Engineer: What surface of the target does the binder cover?

Analyst: The target is an RND transporter from Azoarcus taiwanensis, possibly just one domain. The nanobody covers a methionine-rich patch of strands and loops, bordered by charged side chains. All structures and binding outcomes here come from computation, not experiment.

Engineer: Both chains are numbered sequentially.

Target: MWKMTGKTLAAMLATTLISVAAHADGHLPEVEAEVRRIDQNAGKITLRHGNIPNLDMPPMTMVFQVEEKALLDGIAVGDQVVVTIEQVEGAYTLKSIRTHAP

Starting nanobody: QVQLVESGGGLVQPGGSLRLSCAASGITISRYFSGWYRQAPGKQRELVARSTSDGGTRYADSVKGRFTISRDNDKSTVYLQMNSLKPEDTAVYYCNILGSADPDEVYEQSWGQGTQVTVSS

Modelled complex:
Amino acid sequence: MWKMTGKTLAAMLATTLISVAAHADGHLPEVEAEVRRIDQNAGKITLRHGNIPNLDMPPMTMVFQVEEKALLDGIAVGDQVVVTIEQVEGAYTLKSIRTHAP
Amino acid sequence: QVQLVESGGGLVQPGGSLRLSCAASGITISRYFSGWYRQAPGKQRELVARSTSDGGTRYADSVKGRFTISRDNDKSTVYLQMNSLKPEDTAVYYCNILGSADPDEVYEQSWGQGTQVTVSS
């Protein structure tokens, strides 16, 4: 009479729920825009933007300063982007930017 | 080179009126949105009035009904008529270009010295 040692098979149910919701901080309305020009060294970006509700600003093309120059990393002229804009110390300032697939 | 020069400020009693002028050179002002701004000591510069290239206007709530932005394209001049002035209107007033409806016509803002408006009895 021989005994077989059985291994316990533990079936691990992998529940892969990946909830990644990382949004730019704040409750500033998101605005669609096209990047017309970038001046990385000066920390400035020219956008053709839609309506900016928090500034009561109609669609136009204008120059924005950036809150920090790293925001412009990976942004290119011609990109369709989603931005948030705020007036900081009297200057129209890009607070966040992300590419929006063409 | 674009230059914007403000004038027409001064000392006025409460309830008085002033007309500010913004002489523009090096730019076709009819193609741009323009604005009047003000900055009181210790405060941020704020937009007071704007005009779009098609003649639309918008005003800060604090000046609505009292201030009127206008322009004379032939003189390359933007105006701010200020009526019923109050002590809280005391500030340095600046004009500038906001932007353009044409993405190929871009002006980068720069600030002049402004014109002082003081409302005091």

What does binder Tyr107→Met do?

Analyst: It is predicted to be tolerated, with no real gain. Either side chain in this CDR3 position only grazes target Val63, so the ring seems to contribute little. The starting design remains the current lead.

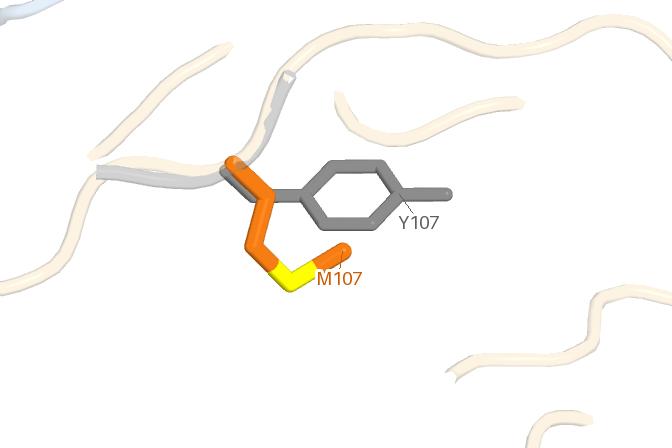
Tyr107→Met has no target residue near enough to draw; close-ups show old side chains gray, new ones orange and target residues blue. Here and below, any dashes link polar atoms that lie close in one sampled model; the text goes by what most predictions agree on, which may be fewer bonds.

Engineer: And Ser100→Phe + Pro103→Ile + Tyr107→Asp?

Analyst: Predicted affinity falls sharply, and no reliable pose emerges. In the current lead's CDR3, Ser100 makes a backbone hydrogen bond with target Thr61, and Pro103 rests against target Arg36 and Arg48. Replacing the rigid proline may unsettle the loop, but the edits cannot be separated.

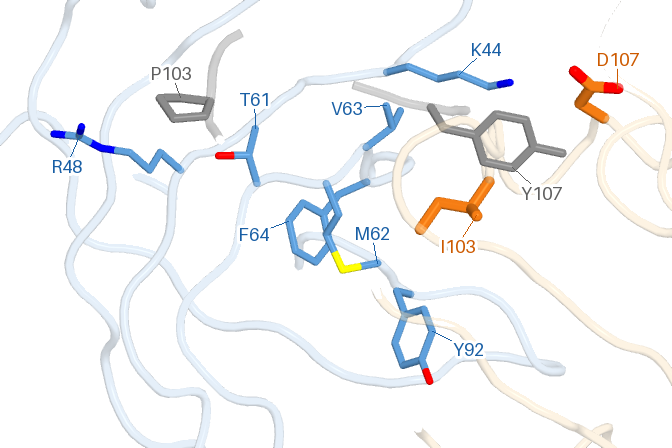
Pro103→Ile and Tyr107→Asp are laid onto the earlier pose, near target Arg48, Thr61 and Val63.

Engineer: What about Arg50→Leu + Thr52→Phe + Ser100→Gly?

Analyst: Predicted binding is essentially unchanged, so the current lead stays. In CDR2, Leu50 still touches target Pro58 but loses arginine's hydrogen bond to the target Asp56 backbone. Phe52 now lies against Pro58, perhaps compensating. Gly100 keeps the bond to target Thr61, which needs no side chain.

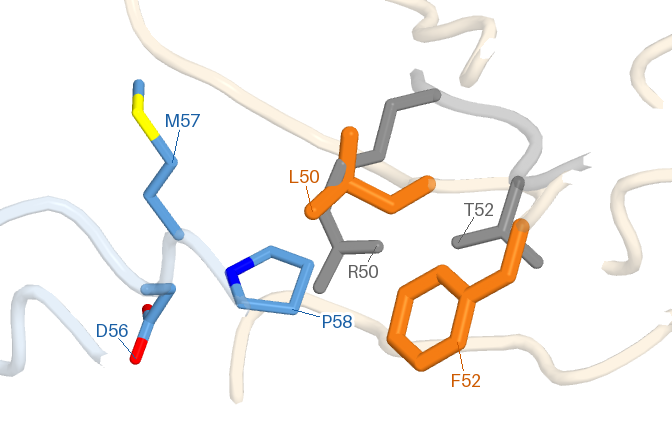
Arg50→Leu and Thr52→Phe appear with target Asp56, Met57 and Pro58.

Engineer: How does Arg58→Asp + Leu98→Ile + Gln109→Asn fare?

Analyst: The modelled interaction gets weaker, and the pose is uncertain. Binder Arg58 normally forms a salt bridge with target Asp56, which an aspartate would probably repel. The CDR3 edits also reshape Leu98, which leans on target Tyr92, and shorten Gln109, which skims it.

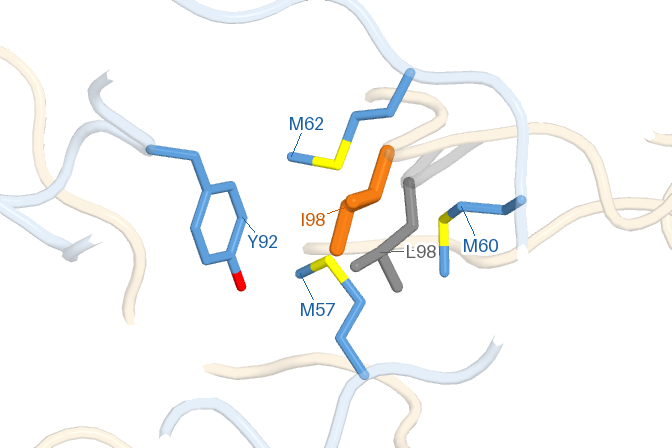
Leu98→Ile is shown with target Met57, Met60, Met62 and Tyr92.

Engineer: What happens with Leu98→Arg alone?

Analyst: It is predicted to be severely damaging, leaving no dependable pose. Binder Leu98 meets target Tyr92 beside the methionines, and a long, charged side chain probably fits poorly in such greasy surroundings.

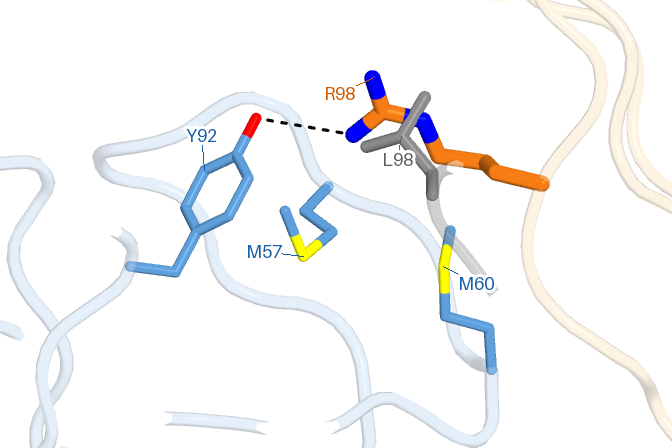
Leu98→Arg is shown with target Met57, Met60 and Tyr92.

Engineer: And Gly99→Gln + Pro103→Trp + Tyr107→Asp?

Analyst: Predicted affinity decreases steeply, and the model cannot place the binder with confidence. Binder Gly99 lies lightly along target Met60 to Met62. This variant again removes Pro103 from the target arginines and puts a charge near target Val63; either could be the trouble.

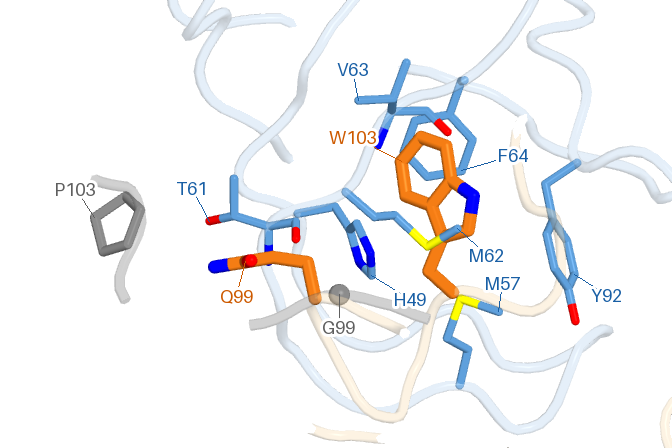
Pro103→Trp and Gly99→Gln are laid onto the earlier pose, near target His49, Thr61 and Met62.

Engineer: What does Arg50→Ile + Pro103→Gln + Asp104→Trp give?

Analyst: Predicted binding is weaker, with no trustworthy pose. Tryptophan cannot replace binder Asp104's salt bridge to target Arg36, nor can isoleucine supply Arg50's hydrogen bond. With the proline also gone, the cost may be shared.

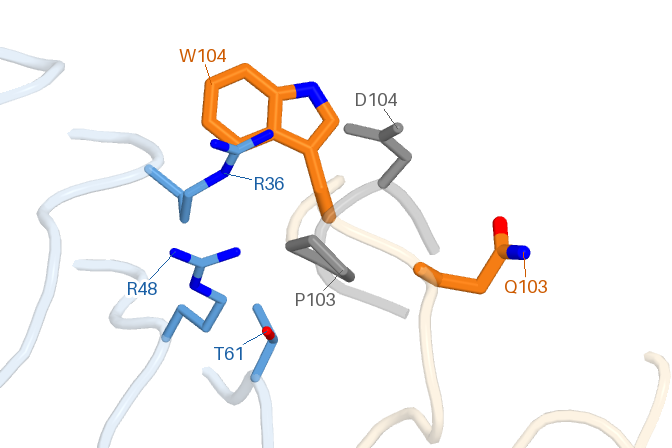
Asp104→Trp and Pro103→Gln are laid onto the earlier pose, near target Arg36, Arg48 and Thr61.

Engineer: How about Thr52→Asn?

Analyst: Predicted affinity rises substantially, and this variant becomes the current lead. Both residues merely brush target Pro58, so the contacts do not explain the gain. Asparagine may favor a useful CDR2 shape, but that is conjecture.

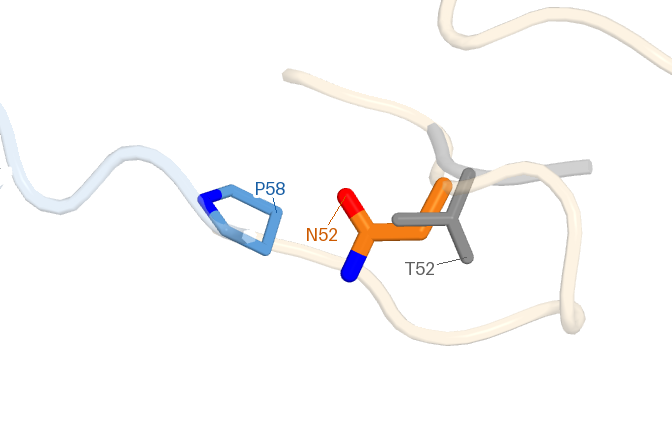
Thr52→Asn appears beside target Pro58.

Engineer: With Asn52 carried forward, what does Tyr107→Asn do?

Analyst: The modelled interaction gets weaker. Position 107 still only skims target Val63, while binder Gln109 gains contact with target Met62 and a hydrogen bond to the Val63 backbone. Those gains do not explain a decline. Since methionine is tolerated, this position may prefer something larger and less polar.

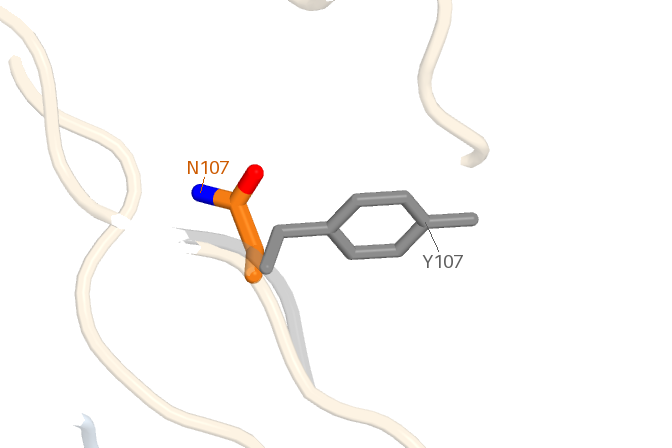
Tyr107→Asn is shown with no target residue close enough to draw.

Engineer: And Phe33→Leu + Ser100→Ile + Tyr107→Leu?

Analyst: Predicted affinity decreases. The pose shifts, and in CDR1, Leu33 touches target Met57 and Met60, where phenylalanine covers Pro58 and Met60. Ile100 adds packing against target Thr61, but Leu107 has no lasting contact. Binder Arg50 leaves Pro58 and Pro103 leaves the target arginines, losses that new contacts elsewhere apparently fail to offset.

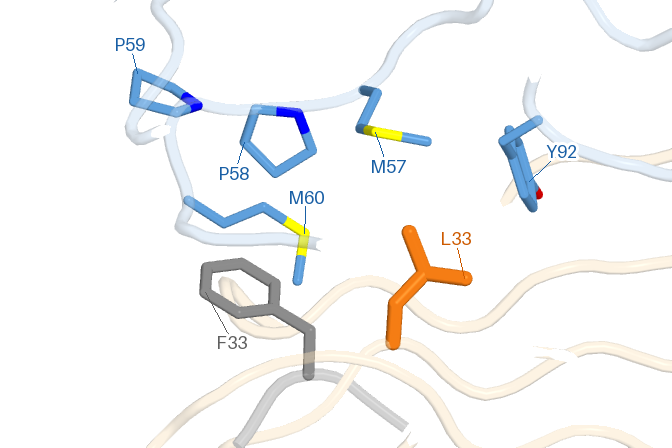
Phe33→Leu is shown with target Met57, Pro58 and Met60.

Engineer: What about Asn52→Tyr + Leu98→Thr + Ser100→Ile?

Analyst: Predicted binding is much weaker, and no convincing pose remains. In the current lead, Leu98 nestles among target Met57, Met60 and Tyr92, a space that smaller, polar threonine would probably fill poorly. The favorable Asn52 is lost too.

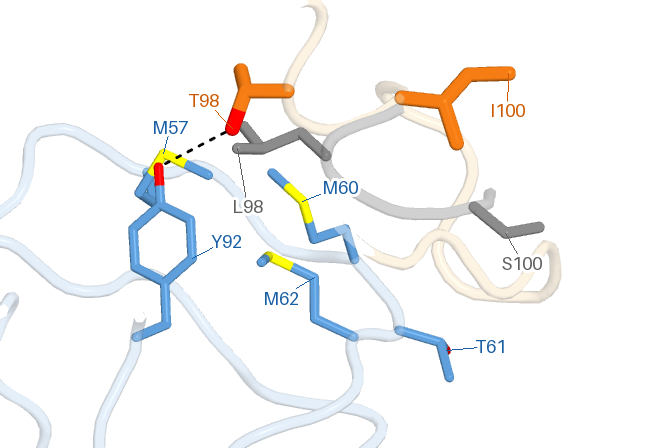
Leu98→Thr and Ser100→Ile appear with target Met57, Met60, Thr61 and Tyr92.

Engineer: How does Phe33→Leu + Asn52→Thr + Ala101→Ser do?

Analyst: The combination is predicted to be very damaging, and its pose is unresolved. It undoes the earlier gain at binder position 52 and removes the ring covering target Pro58 and Met60. Binder Ala101 has no steady contact to lose.

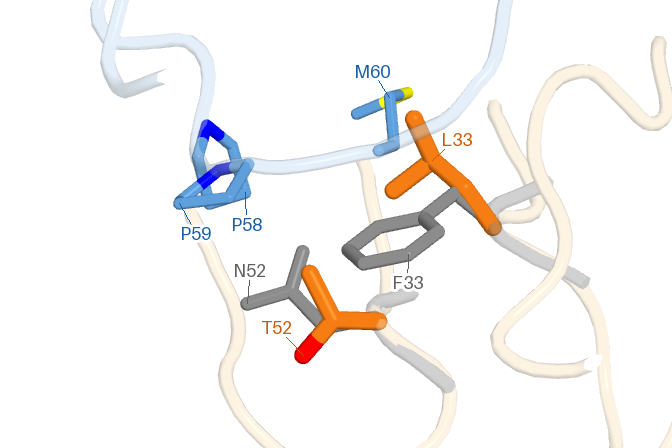
Phe33→Leu and Asn52→Thr are laid onto the earlier pose, near target Pro58, Pro59 and Met60.

Engineer: And Ser34→Met + Glu105→Gly + Tyr107→Trp?

Analyst: Predicted affinity increases, and all three edits enter the current lead. Trp107 spreads across target Thr61, Met62 and Val63, which tyrosine hardly reaches. Binder Pro103 gains a backbone hydrogen bond to target Arg36, although Val106 leaves target Thr46 and Glu108 loses its salt bridge to target Lys44. The broad indole is a plausible cause, but positions 34 and 105 could act indirectly, despite having no steady contacts before or after.

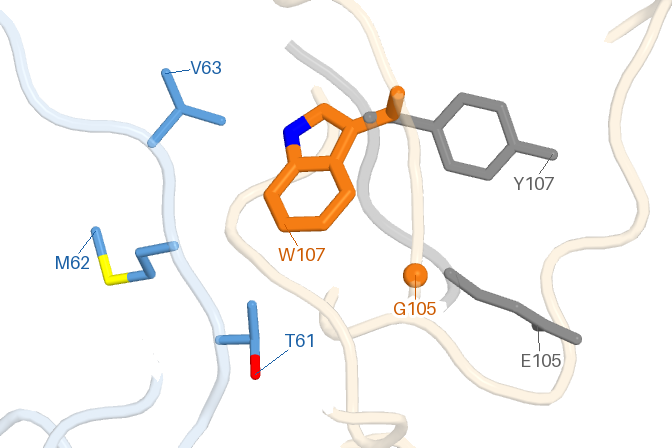
Tyr107→Trp and Glu105→Gly are shown with target Thr61, Met62 and Val63.

Engineer: What does Arg31→Gly + Gly99→His + Ala101→Asp do?

Analyst: Predicted affinity holds level, so the current lead stands. None of the new residues touches the target consistently, yet the pose moves. Binder Tyr37 gains a hydrogen bond to target Gln87 and contact with Gly90, and binder Phe33 reaches target Met57. Meanwhile binder Arg50, Arg58 and Leu98 lose packing on target Pro58, Asp56 and Met60, respectively. The trade appears even.

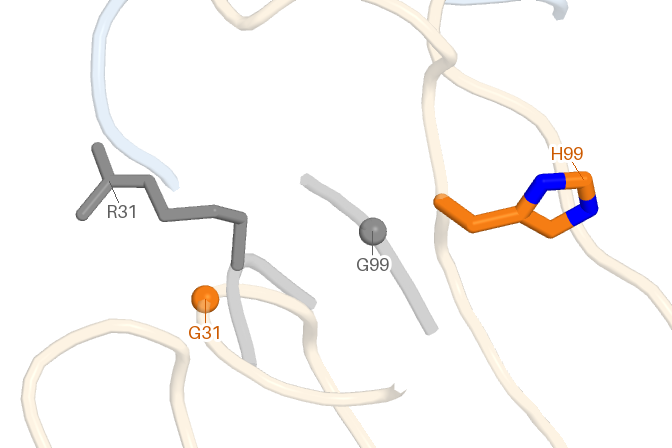
Gly99→His and Arg31→Gly are shown with the old binder laid onto the new pose and no target residue near enough to draw.

Engineer: And Gly56→Ser + Gly99→His + Asp102→Gly?

Analyst: The modelled interaction gets stronger, making this the current lead. The new residues make no steady contacts, and Asp102's faint touch on target Thr61 disappears. The pose shifts with the same packing losses and Tyr37 gains, but now framework Arg45 also hydrogen-bonds to the target Glu89 backbone. His99 occurs in both shifted variants and may encourage the movement, though it cannot be credited alone for the improvement.

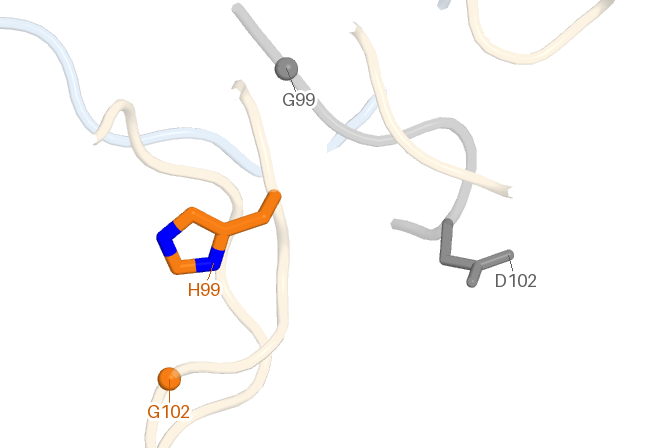
Gly99→His and Asp102→Gly are shown with the old binder laid onto the new pose and no target residue within drawing range.

Engineer: What about Phe33→Val + Leu98→Gln + Trp107→Asp?

Analyst: Predicted affinity drops a long way, without a credible pose. Phe33 covers target Pro58 and Met60, Leu98 now meets target Met57 and Met62, and Trp107 lies along target Met60 to Met62, with backbone hydrogen bonds to Thr61 and Val63. Smaller or polar replacements probably strip away much of this hydrophobic core.

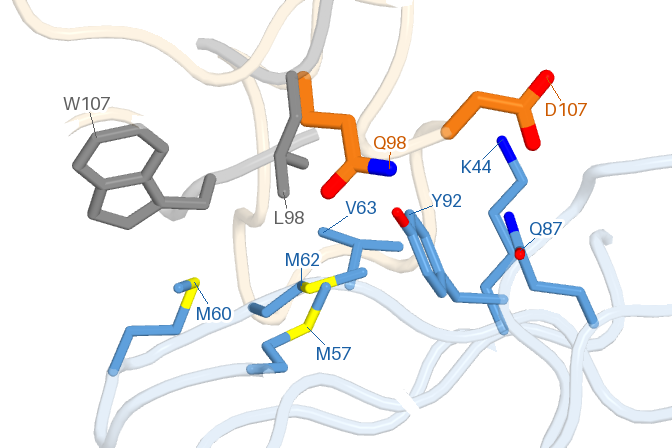
Trp107→Asp and Leu98→Gln are laid onto the earlier pose, near target Met57, Met60, Met62 and Val63.

Engineer: How does Arg50→Tyr + Arg58→Ser + Glu108→Asp fare?

Analyst: Predicted binding is far weaker, and the binder's placement is unclear. In the current lead, its two arginines hydrogen-bond to the target backbone from Asn54 to Asp56, and Arg58 pairs with Asp56's charge. Neither replacement offers that reach and charge. Shortening Glu108 may also cost its contact with target Val63.

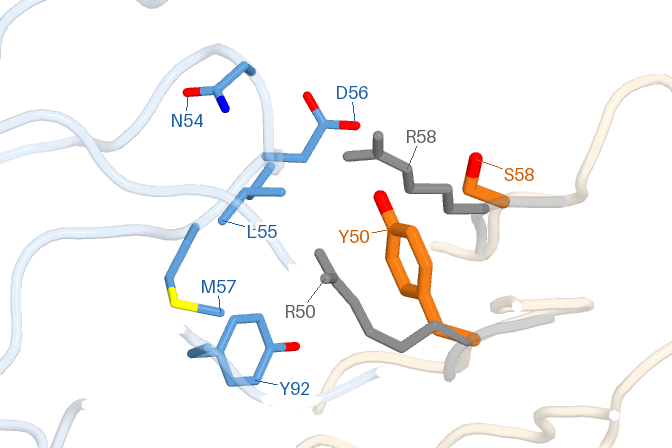
Arg50→Tyr and Arg58→Ser are laid onto the earlier pose, near target Asn54, Leu55 and Asp56.

Engineer: And Arg50→Met + Val106→Leu + Glu108→Phe?

Analyst: Predicted affinity falls. Met50 gives up the hydrogen bonds to target Leu55 and Asp56 and only grazes Tyr92. Leu106 keeps target Thr46 and Thr61 but swaps Met62 for Val63, which Phe108 scarcely reaches. Binder Arg45 and Arg58 also lose their bonds to the target backbone, suggesting that the polar network loosens as a whole.

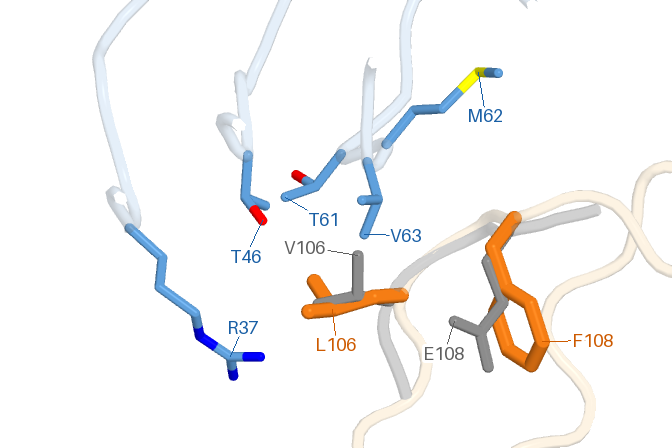
Val106→Leu and Glu108→Phe appear with target Thr46, Thr61, Met62 and Val63.

Engineer: Which design comes out best overall?

Analyst: The one carrying Ser34→Met + Thr52→Asn + Gly56→Ser + Gly99→His + Asp102→Gly + Glu105→Gly + Tyr107→Trp. Its predicted binding is far stronger than the starting design's, and its modelled interface is confident.

Final nanobody: QVQLVESGGGLVQPGGSLRLSCAASGITISRYFMGWYRQAPGKQRELVARSNSDGSTRYADSVKGRFTISRDNDKSTVYLQMNSLKPEDTAVYYCNILHSAGPDGVWEQSWGQGTQVTVSS

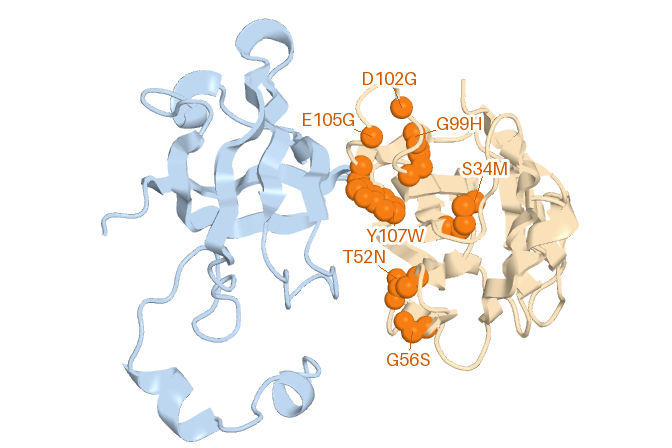
The final complex shows the target in pale blue, the binder in pale orange and side chains that differ from the start as orange spheres.

Engineer: So what does this target want from a binder?

Analyst: The predictions favor hydrophobic cover over target Met57 to Val63, supplied by aromatic Phe33, aliphatic Leu98 and Val106, and a broad Trp107 whose backbone pairs with the target strand.

Around that core, they favor long, positive side chains at binder positions 50 and 58, facing the target's Asp56 loop, and an acid at 104, which now pairs with target Arg37. Binder Tyr37, Gln44, Arg45, Gln109 and Trp111 hold the target's Gln87 to Tyr92 stretch through hydrogen bonds and packing. Asn52 is also worth keeping, despite its minimal contact.

The clearest things to avoid are arginine at binder position 98 and asparagine at 107. The predictions also discourage shrinking Phe33, placing aspartate at 107 or removing the CDR2 arginines from this pose, though that evidence comes only from combined edits.